Engineer: The target is a phage ABA sandwich domain-containing protein from Geobacteraceae, possibly just one domain of it: MGIYTHKALDLLEKHQLDAAIAEKFLGWKLEDDPEKSSCKRWFDENGKPTKYGTGCGMKLFHPSEDLNIAFPEIIERLKESNLTITCTVACDIYTCGIYNDKQREMAHWYDETLGVAICKAALKLLIRKAKKESPQ

The starting design is a 74-residue minibinder: MSRRDRSRVRIVLDIRDRRGRRRRAVIERVQEGPPGDVLLALFRNARPLFLAKLGARARDYRLVATRVTFLPDR

Folding the sequences together gives this model.
Amino acid sequence: MGIYTHKALDLLEKHQLDAAIAEKFLGWKLEDDPEKSSCKRWFDENGKPTKYGTGCGMKLFHPSEDLNIAFPEIIERLKESNLTITCTVACDIYTCGIYNDKQREMAHWYDETLGVAICKAALKLLIRKAKKESPQ
Amino acid sequence: MSRRDRSRVRIVLDIRDRRGRRRRAVIERVQEGPPGDVLLALFRNARPLFLAKLGARARDYRLVATRVTFLPDR
């Protein structure tokens, strides 16, 4: 199935969330690295190697914990789709809201960790778009 | 700085007056550095920004929330 409910999104641990961003949001696959056989590398949706992997000098893919991963890999891609991201803090809770070009909210999520809020808001957007395009 | 990243940001400070009415203070600026670091620093410095923006009048208000939007450069 692979369709996340809001409850399922809420329960994802950070490592599961990071993998979901790579696999579902970005269309990446984690496969053996041809030059470093003891390590795995993330390959993009076109089959090209990314700079991310499981070790061996590759950068770890953890956008839920590193905003300098979340910005280029999630937020800039949302901007390429004409979406705007606003981040808010109130009472030590972070909110990430994703808005379309008419300033309508497409998704939001809040969490005590900003990277988690961004990642879950992005996945919520995918769930919303999948339901709209395939209501059944 | 050795980093060349620059971000135009709009910072909205949601404040409440002594009667609890909602007000907003808006700051726009350019920040250097990776945008993730910029965002966290702005959130960490929300109180200093609030005090600098309002000066002596800050005693009449309470900071409720800080919102940051990254603006296009064009």

Where do they meet?

Analyst: The binder's first helix lies against target helix residues L67, N68, F71 and L114 and strand residues C87, T88, V89 and Y94. Its third strand pairs with the target's strand through backbone hydrogen bonds, binder T66 to target V89 and binder V68 to target C87. All structures and binding effects here are predictions from modelled interfaces, not measurements.

Engineer: Each round edits the incumbent, the best design so far. What does F to S at position 43, in the helix, do to complex formation?

Analyst: Complex formation is predicted to be disfavoured, so F43 stays. Its ring covers target C87, T88, V89, Y94 and L114, while serine reaches only Y94. A small polar side chain probably leaves this largely nonpolar patch underfilled.

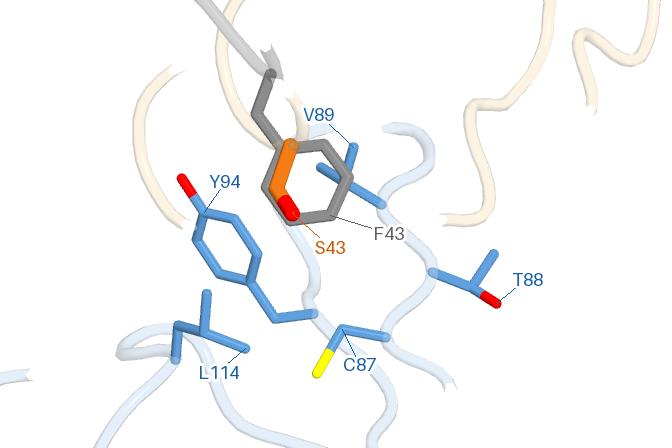
F to S at position 43 beside target C87, T88, V89, Y94 and L114, with the old side chain gray, the new one orange and target residues blue. Only one of the repeated predictions is pictured each time, with dashes for its possible hydrogen bonds; the discussion ignores those that don't recur across predictions.

Engineer: Would G to L at position 36, earlier in the helix, compromise the binder's hold?

Analyst: Unlikely; the hold is predicted to tighten, and this becomes the incumbent. Glycine offers only a backbone hydrogen bond to target N68, whereas leucine rests against target L67, N68 and F71. Binder F70 also gains a backbone bond to target I85. The added nonpolar burial seems to outweigh the losses, which include the hydrogen bonds to N68 and binder L40's contact with target L67.

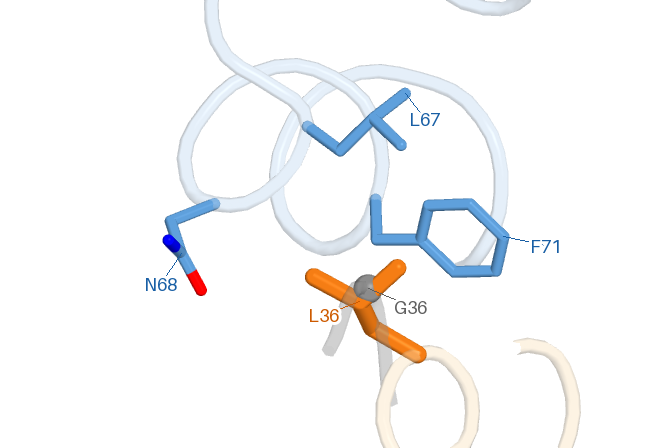
G to L at position 36, with target L67, N68 and F71.

Engineer: Take L to Y at position 39 in the helix, with R to Y at 67, V to Y at 68 and F to L at 70 in the third strand. Better or worse binding?

Analyst: Far worse, by prediction, with no reliable bound arrangement. In the incumbent, L39 and F70 both touch target F71, and the edited strand residues line the target's strand. Three tyrosines may crowd the interface, but no single edit can be blamed.

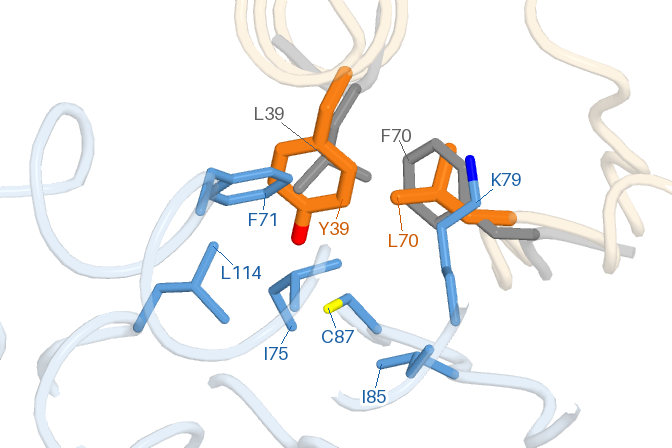
F to L at position 70 and L to Y at 39, with target F71, I75, K79, I85, C87 and L114.

Engineer: Do L to W at position 39 and R to Y at 67 leave the target more firmly bound?

Analyst: No, much less firmly in the model. Tryptophan keeps leucine's contacts with target F71 and C87 and adds T88, Y94 and L114, but binder F43 loses C87 and T88. Tyrosine touches target T86 and T88, as arginine does. The bulky tryptophan may displace its neighbour, though the tyrosine could also be responsible.

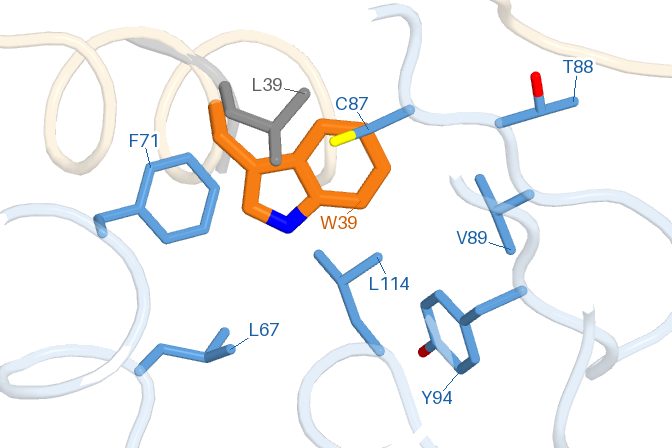
L to W at position 39, with target F71, C87, T88, Y94 and L114.

Engineer: What is the effect of P to K at position 35, L to P at 36, F to Y at 43 and A to G at 65?

Analyst: Complex formation is predicted to be strongly disfavoured, and no dependable pose emerges. The original residues touch the target from F71 across to A90. Proline could distort the helix, tyrosine's hydroxyl could be awkward to bury, and glycine could loosen the third strand; these effects can't be separated.

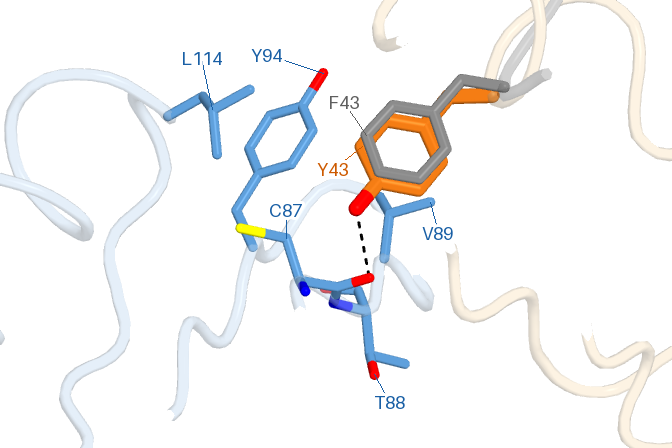
F to Y at position 43, with target C87, T88, V89, Y94 and L114.

Engineer: Would R to Q at position 24, in the second strand, weaken the hold?

Analyst: Unlikely; the predicted hold is about the same, and the incumbent stands. Neither residue keeps in contact with the target, so this charge appears to matter little.

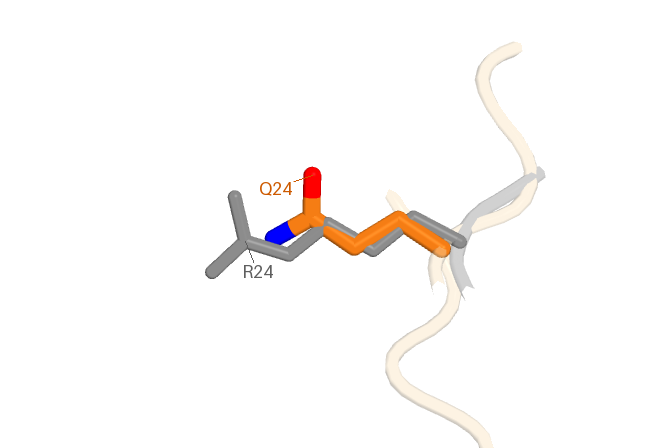
R to Q at position 24, with no target residue near enough to draw.

Engineer: Does L to A at position 39 improve or worsen binding?

Analyst: It worsens predicted binding greatly. Alanine still touches target F71 but loses C87, and binder F43 loses target Y94. Leucine probably both fills the space between the target's helix and strand and supports F43.

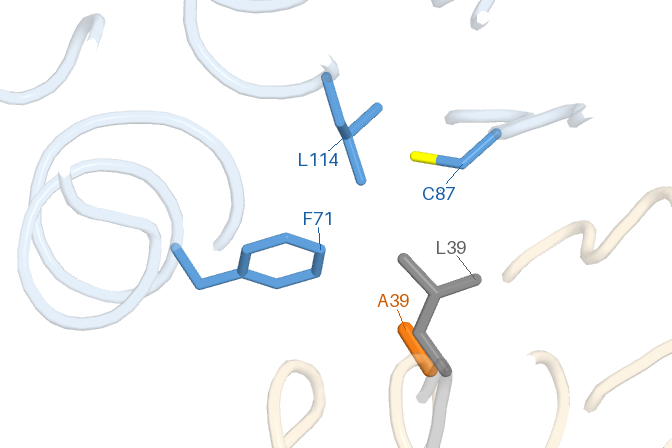
L to A at position 39, with target F71, C87 and L114.

Engineer: Is the target held more firmly with L to V at position 36 and F to V at 70?

Analyst: No, it is predicted to be held far less firmly, without a trustworthy pose. Both original side chains lean on target F71. Shortening them together may strip that ring of cover, although neither edit is isolated.

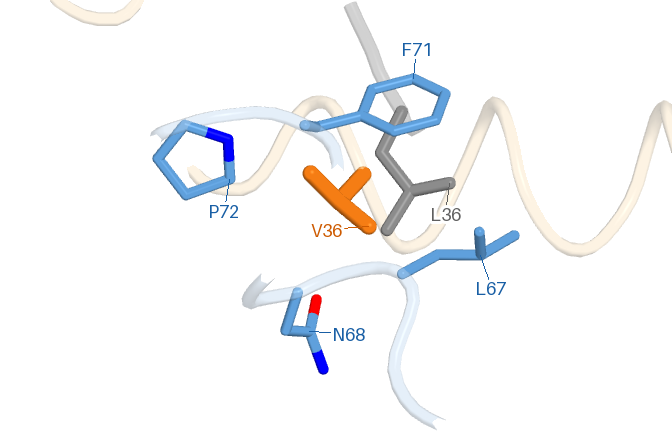
L to V at position 36, with target L67, N68, F71 and P72.

Engineer: What comes of L to K at position 36, with V to L at 64, T to Q at 66 and R to N at 67 along the third strand?

Analyst: Complex formation is predicted to be heavily disfavoured. Yet lysine keeps leucine's partners and adds a hydrogen bond to target N68. Binder Q66 keeps the backbone bond, N67 still touches target T86 and T88, and position 64 remains marginal. The contacts don't explain the drop, though a charge beside target L67 and F71 may be costly.

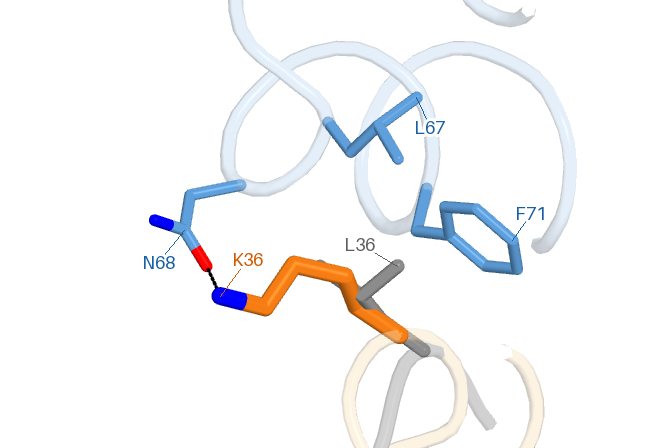
L to K at position 36, with target L67, N68 and F71.

Engineer: Would V to T at position 12 and I to L at 15 in the first strand, plus L to Q at 40 and P to A at 48 in the helix, compromise the hold?

Analyst: Unlikely; the modelled hold tightens, and all four enter the incumbent. None makes lasting target contact before or after, and binder T69 merely trades a hydrogen bond for packing against target T86. Removing a helix proline or an exposed leucine might help the binder's own fold, but the credit belongs to the set.

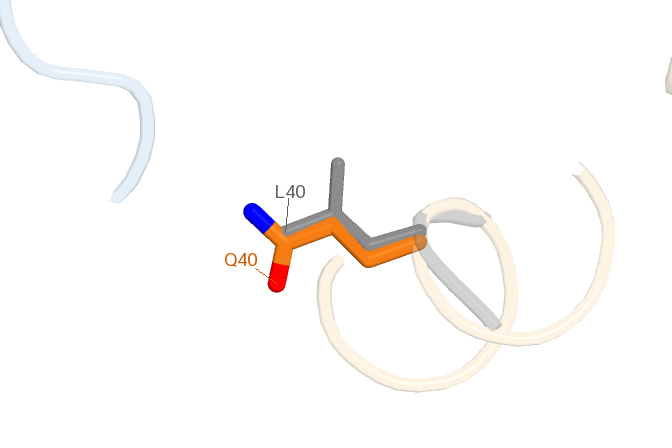
L to Q at position 40, with no target residue within drawing range.

Engineer: Does V to I at position 64 help or hurt binding?

Analyst: Neither; it looks neutral in the prediction, so valine stays. Both residues only graze target V89, A90 and C91, so an extra methyl group probably has little to bury against.

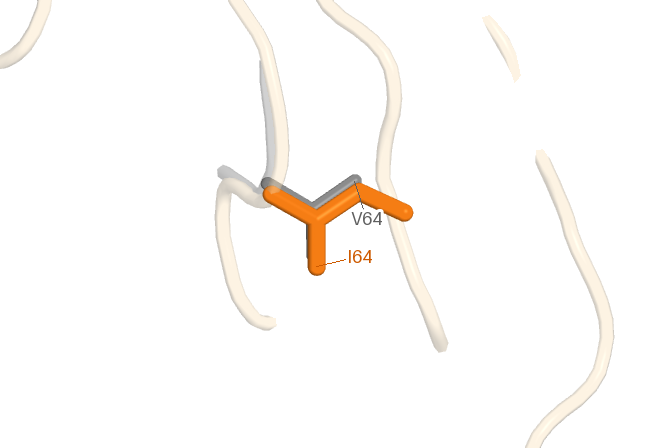
V to I at position 64, with no target residue close enough to show.

Engineer: Do L to F at position 36 and D to A at 73, in the terminal loop, give firmer binding?

Analyst: No, the computed binding is far weaker. Phenylalanine meets the same target residues as leucine, but binder P35 loses a contact with target E76. Alanine gives up aspartate's faint touch on target N82. The rigid ring may shift the helix, though either edit could contribute.

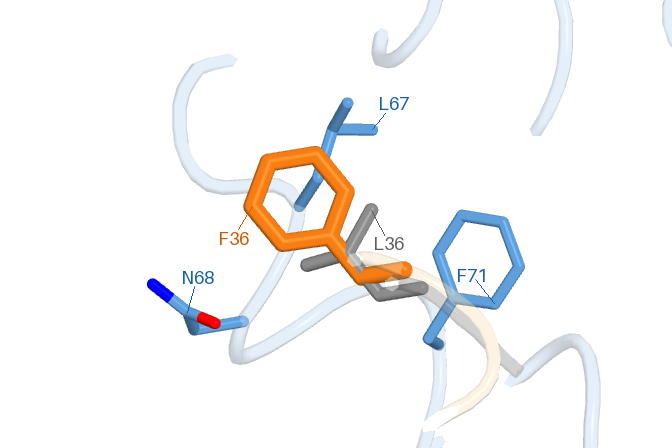
L to F at position 36, with target L67, N68 and F71.

Engineer: How does L to I at position 36 affect complex formation?

Analyst: It is predicted to be disfavoured, and leucine stays. Isoleucine keeps target L67 and F71 but misses N68, and binder P35 again loses target E76. The two side chains are isomers, so shape is the likely cause: isoleucine branches closer to the backbone.

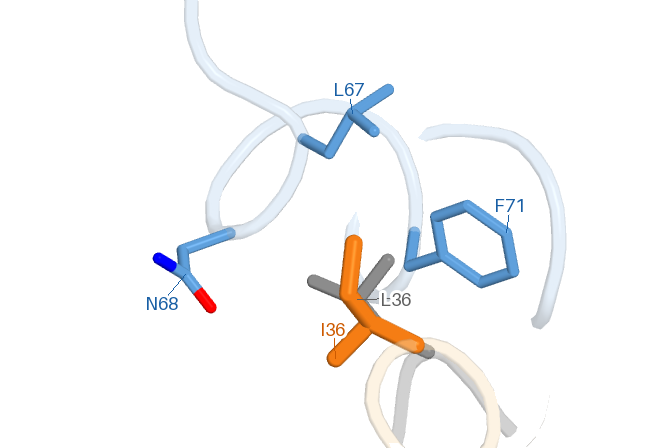
L to I at position 36, with target L67, N68 and F71.

Engineer: Would L to Q at position 39 compromise the hold?

Analyst: Yes, severely, according to the prediction. Glutamine loses target F71 and C87 and only brushes L67 and Y94. Binder L36 and F43 lose contacts too, although F70 gains some. A polar amide apparently can't anchor this nonpolar cluster.

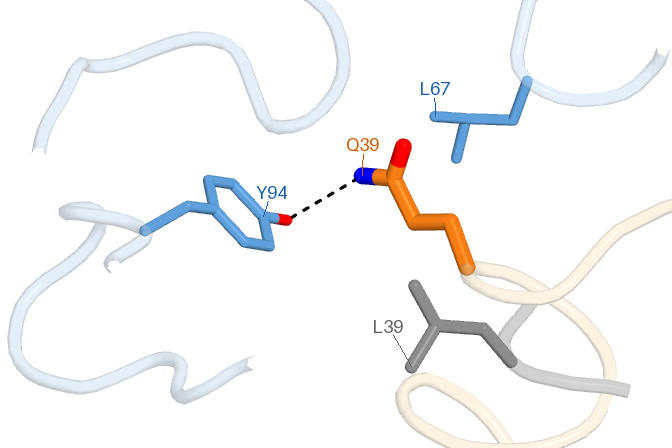
L to Q at position 39, with target L67 and Y94 and the old binder laid onto the new pose.

Engineer: Is binding better or worse with A to S at position 65?

Analyst: Neither; predicted binding is about level, and alanine stays. Both small residues sit against target A90. Binder R67 gains a hydrogen bond to target T88, with no evident benefit.

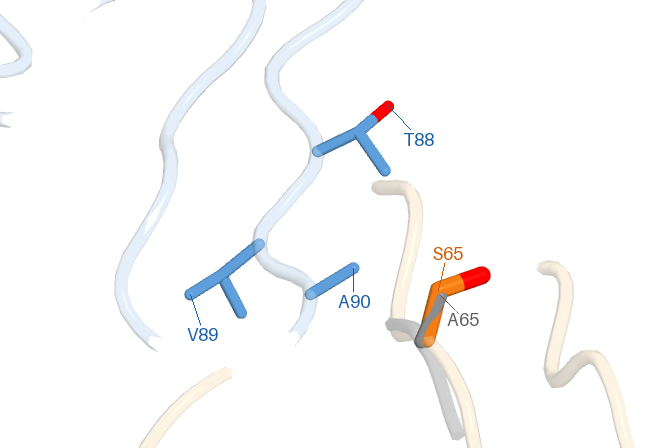
A to S at position 65, with target T88, V89 and A90.

Engineer: Do D to F at position 14 and Q to E at 31, in the first and second strands, leave the target more firmly bound?

Analyst: Yes, more firmly in the model, and both join the incumbent. Neither position has a steady target contact, before or after. The hydrogen bond from binder R67 to target T88 appears, but it also appears in the previous, neutral round, so the contacts leave this gain unexplained.

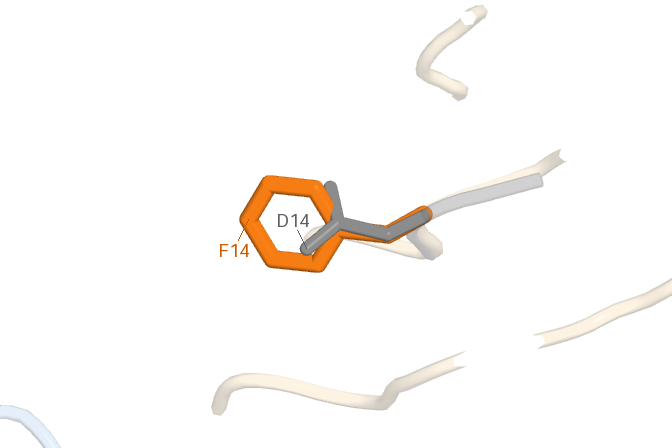
D to F at position 14, with no target residue near enough to draw.

Engineer: What about S to E at position 7, in the first strand, with R to Y at 74, in the terminal loop?

Analyst: Complex formation is predicted to be essentially unaffected, so neither is kept. Serine skims target K79; glutamate forms a salt bridge with it but also nears the negative target E76, and the two effects may cancel. Tyrosine loses arginine's light touch on target N82.

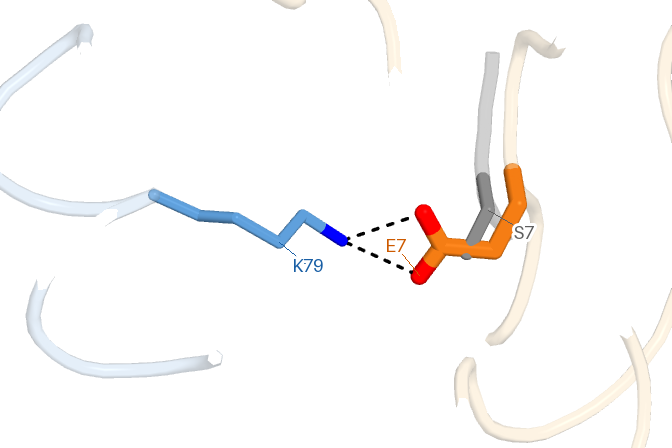
S to E at position 7, with target K79.

Engineer: Which design is best overall?

Analyst: The incumbent carrying T12, F14, L15, E31, L36, Q40 and A48. It is predicted to bind far better than the start, with a confidently modelled interface: MSRRDRSRVRITLFLRDRRGRRRRAVIERVEEGPPLDVLQALFRNARALFLAKLGARARDYRLVATRVTFLPDR

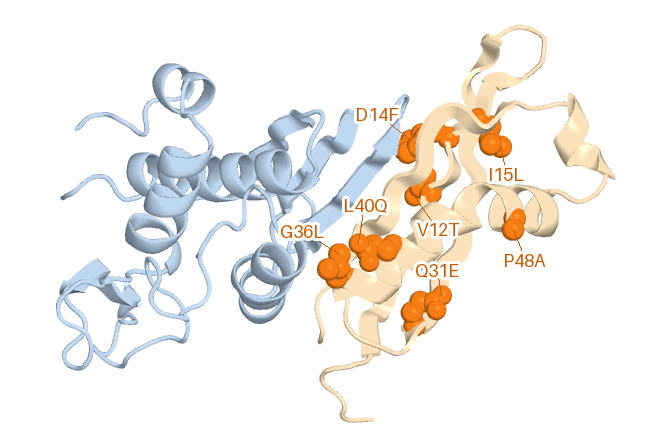
The whole final complex, with the target pale blue, the binder pale orange and side chains that differ from the start as orange spheres.

Engineer: So what does this target want from a binder?

Analyst: The predictions favour a helix with well-fitted nonpolar side chains: leucine at 36 against target L67, N68 and F71, leucine at 39 between target F71 and C87, and phenylalanine at 43 over target C87, T88, V89 and Y94. Binder P35 and F70 also cover target F71. Alongside, binder T66, V68 and F70 pair their backbones with target V89, C87 and I85, while R67 lies across target T86 and T88.

They argue against alanine or glutamine at 39, serine at 43 and isoleucine at 36. Aromatics at 36 or 39 also fare poorly, though only in combination with other edits. Conservative changes at 64 and 65 are tolerated, and an extra polar contact need not help. Positions away from the interface are worth exploring once the nonpolar cluster and strand pairing are in place.